The target is a bacterial STAS domain-containing protein.

Target sequence: MGPVESNTEMSIEVRNGNLHVRLQGAFGIDTAMILTSHISRRYREGSNVFIHTSGVTTVSPQSREMFQTMLGVYNLPVKHIYLMGEKGFKICHDGGRVIVRNTSGSRKKCGNSCKNCR

Starting minibinder sequence: NEEEEEEELEEEEEEELTEEDIEEIYKLGERLGFSPEVVEFVLKILSPLQKRALLLFLRKVRENRKKGKNKKYKRAFKRIIKIIEREAKEEAQ

Predicted starting complex, target first:
């Protein structure tokens, strides 16, 4: 059973007032545009957004910059948007946070620089 | 008491935009100061999904223009075009 690569799928749910997005498949510039649009439609002021990246198979080189751009277009609160999982480092916007399981401290500074600039 | 909502987004893979959607893209791009030639160039290199994503962006810009933020959105659109061009070059190799 190979990974799911041909399409990007998103599921969105609200849990305890916070928005949870689960991604599957390739994360491209179109994914970044659509994801931020969906977040913008559903985001409630003061809540957090958790973007789960465990199902992400690839991250295109330009998608981080697109993600950053679209967050600004939609005026989304970057400090409330968290990327869950290691692929988050490839996606994460300036000022964002990446949380990885079983790794203390690795969630600290995503916006300092793009250490995993790929 | 906050309600838990679960909403699963179906894939929005419409393979083709309608002619009305395309006309809307041209109209909204013109409002941002982009000629039909620039818009046509962008549409030639975008996939169907990317075209839909562009339309969603332009509609959001329209919703927010009431506040005189035209220069912000023009800059954002230029950046989006640059990002798309770079990705197209990398894919062409």
């Amino acid at each position: 059973m190979g990974p799911v690569e041909s399409n990007t799928e998103m599921s969105i749910e609200v849990r305890n007032g916070n928005l949870h997005v689960r991604l599957q498949g390739a994360f491209g510039i179109d994914t970044a545009m659509i994801l931020t649009s969906h977040i913008s439609r559903r985001y409630r002021e003061g809540s957090n957004v958790f973007i789960h990246t465990s199902g992400v198979t690839t991250v295109s080189p330009q998608s981080r910059e697109m993600f950053q751009t679209m967050l600004g277009v939609y005026n989304l609160p970057v400090k409330h948007i968290y990327l869950m999982g290691e692929k988050g480092f490839k996606i994460c916007h300036d000022g964002g946070r990446v949380i990885v399981r079983n790794t203390s401290g690795s969630r600290k500074k995503c916006g300092n620089s793009c250490k995993n600039c790929r | 008491n906050e309600e838990e909502e679960e909403e699963e987004l179906e894939e929005e893979e419409e393979e083709e935009l309608t002619e009305e959607d395309i006309e809307e893209i041209y109209k909204l791009g013109e409002r941002l100061g982009f000629s039909p030639e620039v818009v046509e160039f962008v549409l030639k290199i975008l996939s169907p999904l990317q075209k839909r994503a562009l339309l969603l962006f332009l509609r959001k810009v329209r919703e927010n223009r009431k506040k005189g933020k035209n220069k912000k959105y023009k800059r954002a659109f230029k950046r989006i075009i640059k990002i798309i061009e770079r990705e197209a070059k990398e894919e062409a190799q």

All structures and binding changes described here come from a model's prediction of each variant's interface, and none has been measured.

The starting design serves as the baseline for R79Y, which replaces an arginine in the binder's helix 4 that rests against target T69. The mutation is predicted to be damaging and is dropped. The model cannot place this variant reliably on the target, so there are no new contacts to interpret. A rigid aromatic ring may fit poorly where a flexible, charged chain lay.

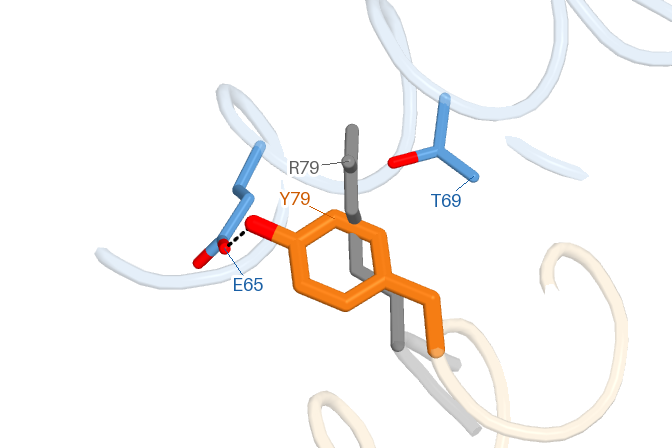
R79Y beside target E65 and T69, with the old side chain in gray, the new one in orange and target residues in blue. In every panel, a dashed line is a polar contact in that particular model; the text follows the consensus of the predictions, so the two can differ.

Further along helix 4, R86K changes an arginine that lies against target Q62, hydrogen bonds to it and forms a salt bridge with target E65. Predicted binding is essentially unchanged, and the baseline keeps R86. Lysine still touches Q62 but makes neither polar interaction, which suggests that those bonds contribute little.

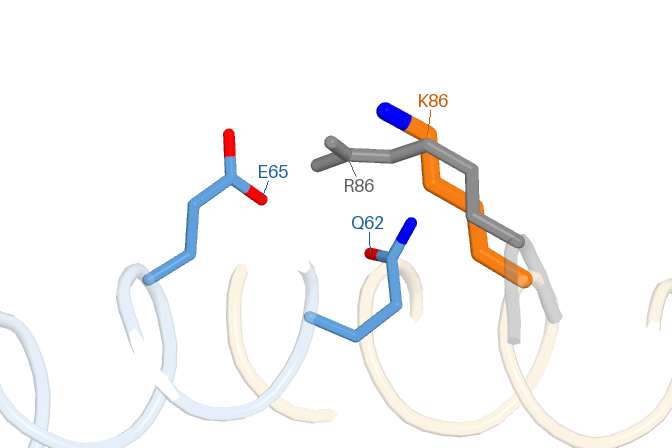
R86K with target Q62 and E65.

E11D and I80K come as a pair. Binder E11 is a loop residue with no persistent partner, while I80, in helix 4, sits against target M66 and M70. This variant is predicted to bind far more weakly and is discarded. No dependable binding pose emerges. The likelier cause is I80K, since pressing a charge against methionines would be costly, but the pairing leaves that unproven.

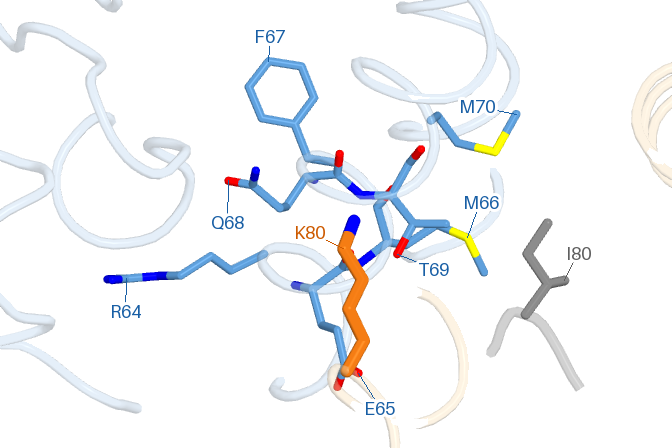
I80K near target M66, T69 and M70, with the variant overlaid on the earlier design's pose.

Another variant combines L9E, at a binder loop leucine that grazes target I12 and H38, with E90A, at a helix 4 glutamate that hydrogen bonds to target Q62. The pair is predicted to be tolerated, with no gain, and is not kept. Neither new residue holds on to the target, while binder R79 picks up contact with target E65. The hydrogen bond from E90 appears dispensable.

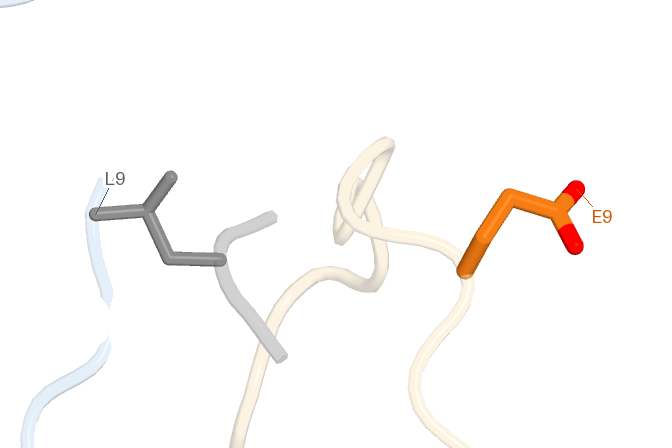
L9E, with the old binder overlaid on the new pose and no target residue close enough to draw.

E4F puts an aromatic ring near the binder's N-terminus, where the glutamate has no lasting contact with the target. In silico the variant is level with the baseline, which stands. F4 lies against target E13, binder L9 makes a backbone hydrogen bond with target M10, and binder R79 reaches target E65. These additions bring no evident benefit, perhaps because much of the new contact relies on a flexible loop.

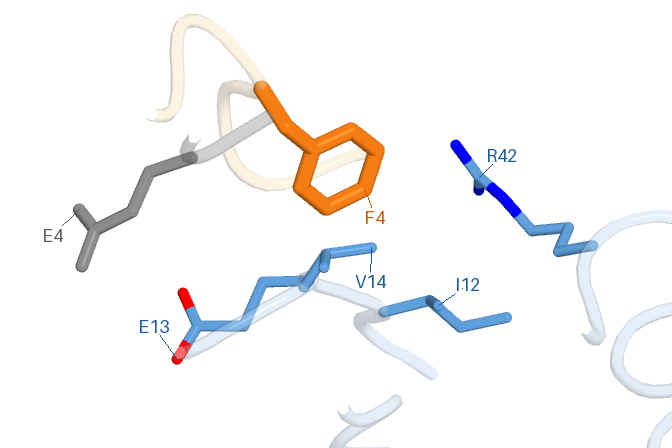
E4F near target I12, E13, V14 and R42, with the old binder overlaid on the new pose.

In the same loop, E5I and E13H replace a glutamate that leans on target V14 and another that has no regular partner. Together they are predicted to be neutral, and neither is retained. Binder I5 only brushes target I12 and E13, and binder H13 only brushes target N7. The contact with V14 seems easy to give up.

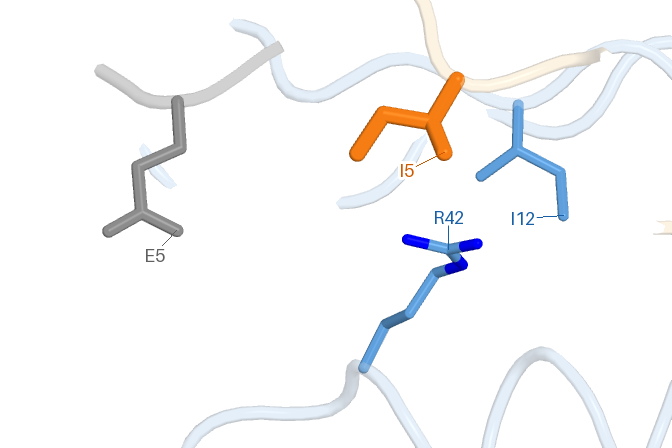
E5I near target I12 and R42, with the old binder overlaid on the new pose.

K60F alters a lysine in the binder's helix 3 that lies against target Y74. The variant is predicted to bind more tightly and becomes the baseline. Phenylalanine keeps the contact with Y74 and extends it to target V73. An aromatic ring probably suits this valine and tyrosine surface because it covers more nonpolar area without bringing a charge along.

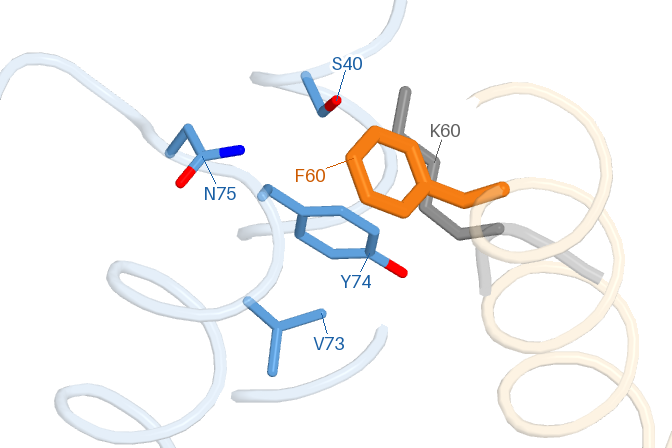
K60F with target S40, V73, Y74 and N75.

Q50S and E87N change both interface helices at once. Binder Q50, in helix 3, touches and hydrogen bonds to target D30, and binder E87, in helix 4, rests on target I29 and Q62. The variant outperforms the baseline by a wide margin in silico, and both mutations are carried forward.

S50 stays against D30 without the hydrogen bond, and N87 has the same partners as the glutamate, so the contacts alone do not explain the gain. Shorter side chains may let the helices settle closer, and removing a negative charge beside nonpolar I29 could also help. Neither mutation can be credited separately.

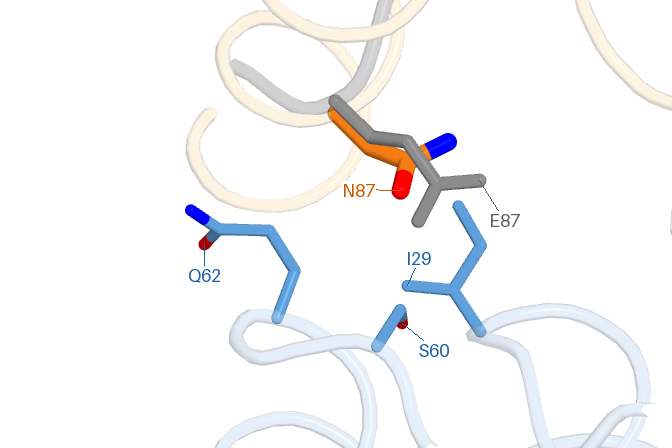
E87N with target I29, S60 and Q62.

Back in helix 3, L56N replaces a leucine that makes only glancing contact with target S37, R41 and Y74. This mutation is predicted to be advantageous and joins the baseline. N56 hydrogen bonds to target S37, S40 and Y74 and lies against R41. Elsewhere, binder L46 gains contact with target M33, binder I80 reaches target T69, and binder F57 forms a backbone hydrogen bond to Y74. The likely reason is that this patch is lined with hydroxyl groups, which an amide can pair with and a leucine cannot.

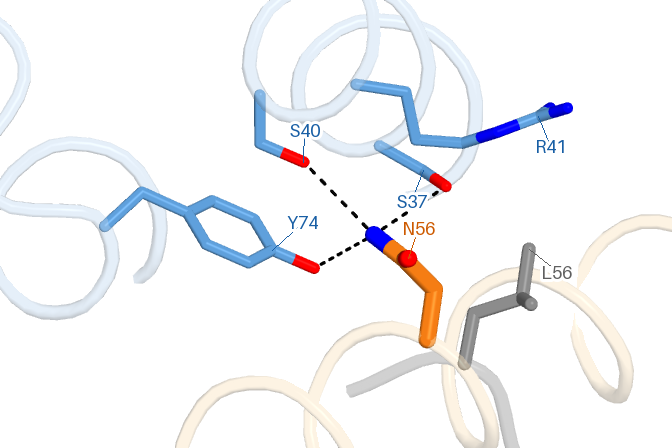
L56N with target S37, S40, R41 and Y74.

L9E is now made on its own, in a baseline where the binder's leucine skims target S11, I12 and E13. Predicted binding holds steady, and L9 stays. The glutamate finds no consistent partner, and the salt bridges that binder E12 makes in the baseline with target R41 and R42 disappear. Neither they nor the leucine's light contacts seem to matter much.

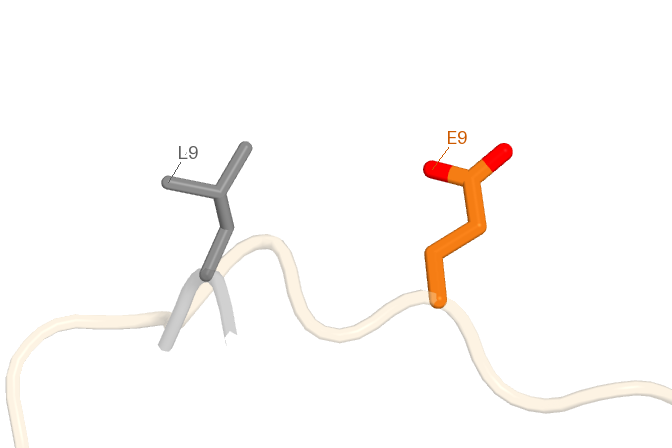
L9E, with the old binder overlaid on the new pose and no target residue within drawing range.

L46M and L49I swap hydrophobic side chains at a binder loop position touching target M33 and a helix 3 position touching target I34. The variant underperforms in silico, so both leucines remain. M46 and I49 keep the same partners, but binder I80 loses its contact with target T69. The altered shapes may shift how the binder sits, though either mutation or both could be responsible.

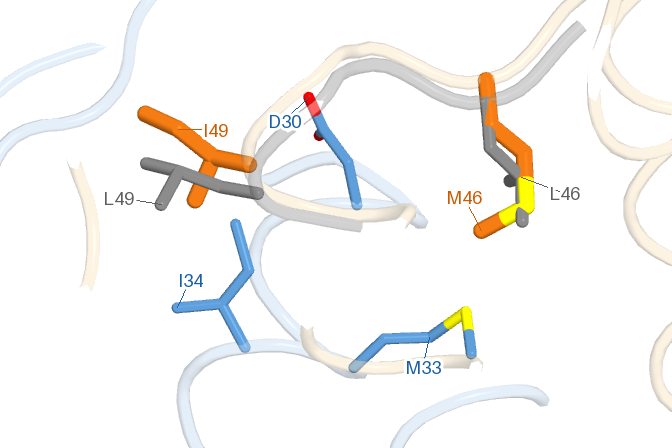
L46M and L49I with target D30, M33 and I34.

E2L and E13D both affect glutamates in the binder's N-terminal loop that have no stable contact with the target. The combination is predicted to make no real difference and is set aside. The new residues are just as unengaged, which probably explains the result. Binder E12 loses its salt bridge to target R42 at no apparent cost.

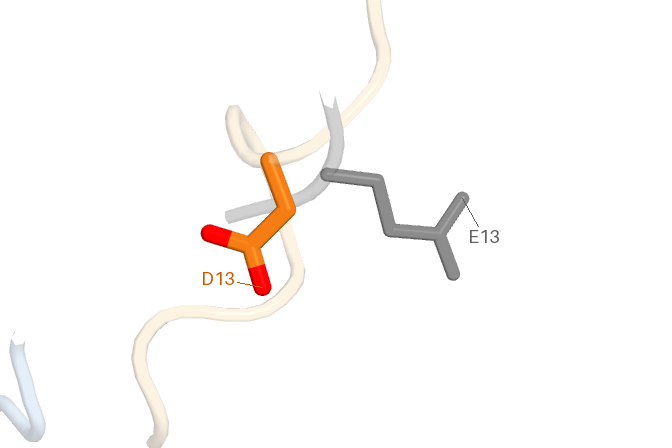
E13D, with no target residue near enough to be shown.

E2L alone makes that same unpartnered position at the binder's tip hydrophobic. It is predicted to be tolerated but no better, leaving the baseline as it is. The leucine finds no target surface to settle on, and this time binder E12 loses its bridge to target R41.

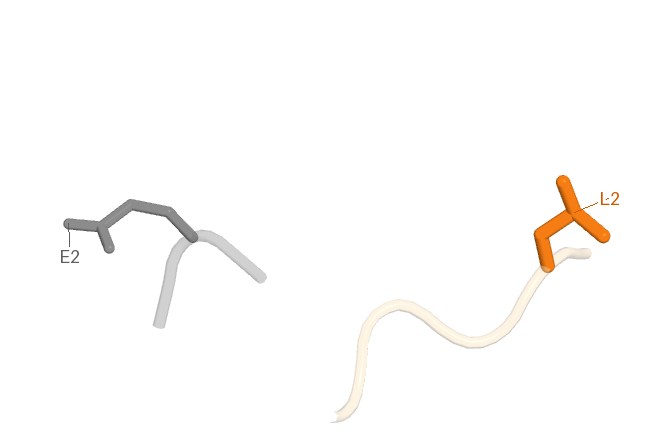
E2L, with the old binder overlaid on the new pose and no target residue close enough to draw.

E10L makes the same exchange further along the binder's loop, at another glutamate without a regular partner. The variant matches the baseline in silico and is not adopted. L10 also stays free of the target, and binder E12 parts from target R41 and R42. Extra hydrophobicity presumably offers little when there is nothing to bury it against.

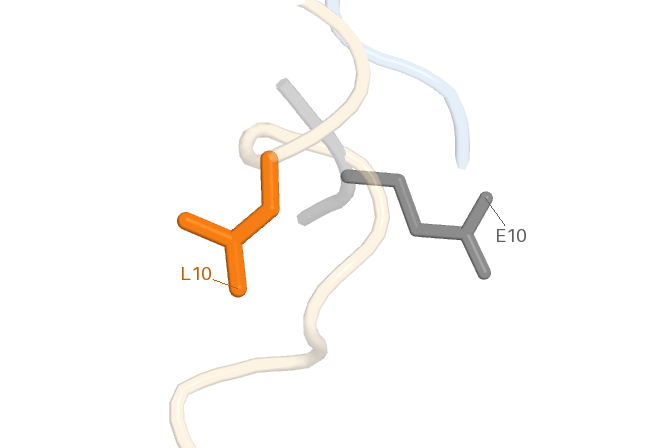
E10L, with the old binder overlaid on the new pose and no target residue in range.

S50N enlarges the binder's helix 3 serine, which in the current baseline only lightly touches target D30, M33 and I34. The mutation is predicted to be severely damaging, and serine is kept. N50 presses more fully against those residues, but binder L46 loses target M33. The salt bridges from binder E12 to target R41 and R42 also go, and binder E4 comes close to the like charge of target E13.

Those bridges come and go harmlessly in other variants, so crowding at position 50 is the more plausible cause. A larger side chain may wedge the helix away from the target. This also fits the earlier gain when glutamine gave way to serine, although E87N accompanied that change.

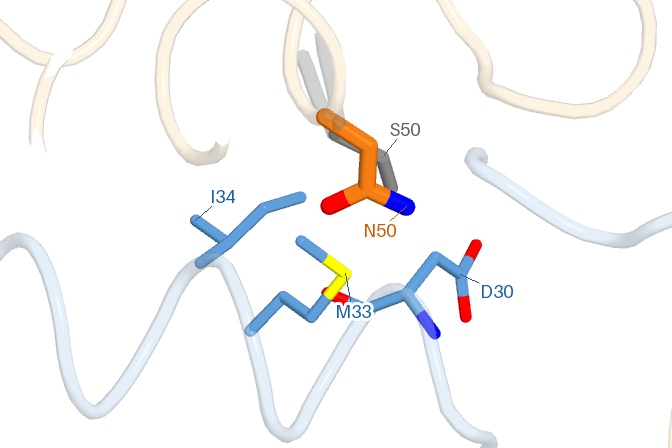
S50N with target D30, M33 and I34.

E13D, taken by itself, shortens a binder loop glutamate that has no settled contact and preserves its charge. No change in binding is predicted, and the baseline retains glutamate. The aspartate just grazes target H38, apparently too lightly to count.

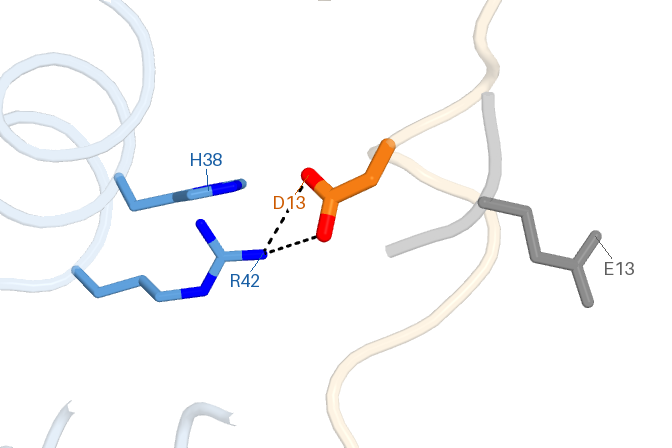
E13D near target H38 and R42, with the old binder overlaid on the new pose.

Near the end of the binder's helix 4, E91Q removes the charge from a residue with no sustained target contact. The mutation is predicted to be neutral and is not carried forward. Q91 likewise stays off the target, and the bridge from binder E12 to target R42 lapses. The position seems to lie outside the working interface.

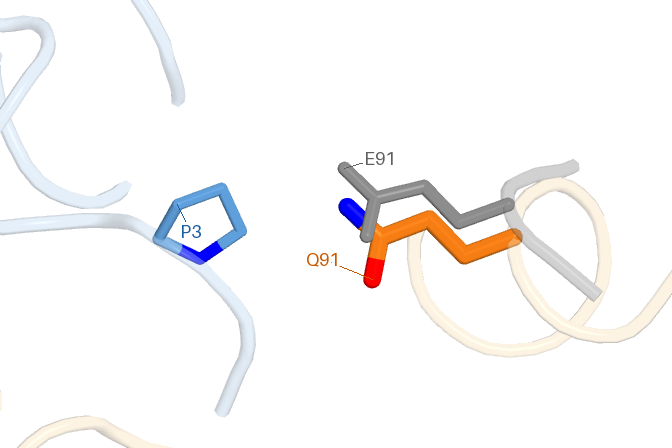
E91Q with target P3.

E12K reverses the charge of the binder loop residue that rests on target H38 and forms salt bridges with target R41 and R42. The variant is predicted to bind about as well as the baseline, which keeps E12. The lysine has no lasting contact with the target. A mobile loop can probably move it away from the arginines, and exposed salt bridges often contribute little because water competes for the charges.

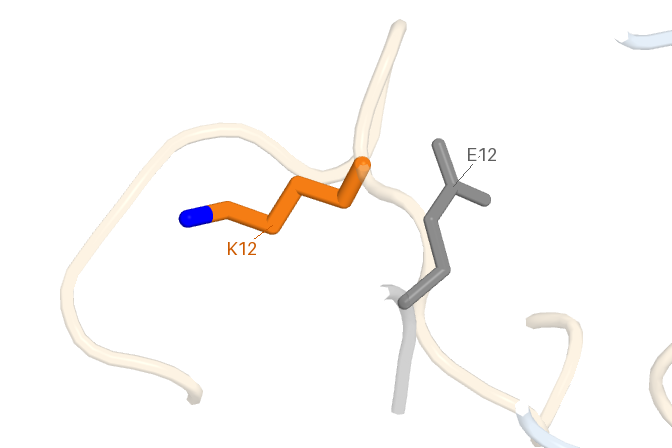
E12K, with the old binder overlaid on the new pose and no target residue close enough to show.

The best design overall is the baseline reached with L56N, carrying Q50S, L56N, K60F and E87N. It is predicted to bind much more tightly than the starting design, and its interface is modelled with confidence.

Final sequence: NEEEEEEELEEEEEEELTEEDIEEIYKLGERLGFSPEVVEFVLKILSPLSKRALLNFLRFVRENRKKGKNKKYKRAFKRIIKIIERNAKEEAQ

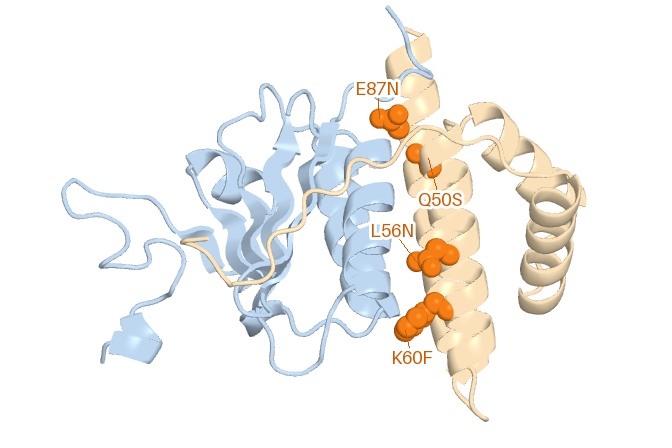
The whole final complex, with the target in pale blue, the binder in pale orange and side chains that differ from the start as orange spheres.

The predictions favor a binder that covers the target's exposed helical surface with well-fitted nonpolar side chains. Binder L46, L49 and A53 meet target M33 and I34, while binder F57, I80, I83 and I84 together cover target I29, M66, M70 and V73. At binder position 60, an aromatic ring against target V73 and Y74 is preferred to lysine.

The favored polar residues are compact. Asparagine at binder position 56 pairs with the hydroxyls of target S37, S40 and Y74, and position 50 appears to need something as small as serine beside target D30, M33 and I34. Asparagine at binder position 87 suits target I29 and Q62, though its own contribution is not isolated. Arginine is preferred to tyrosine at binder position 79, next to target E65 and T69.

The changes to avoid are added bulk at position 50 and, on the evidence of paired mutations only, a charge at position 80 or reshaping of the leucines at 46 and 49. Changes to the binder's N-terminal loop alone, or to the polar contacts of R86 and E90, have little predicted effect on binding.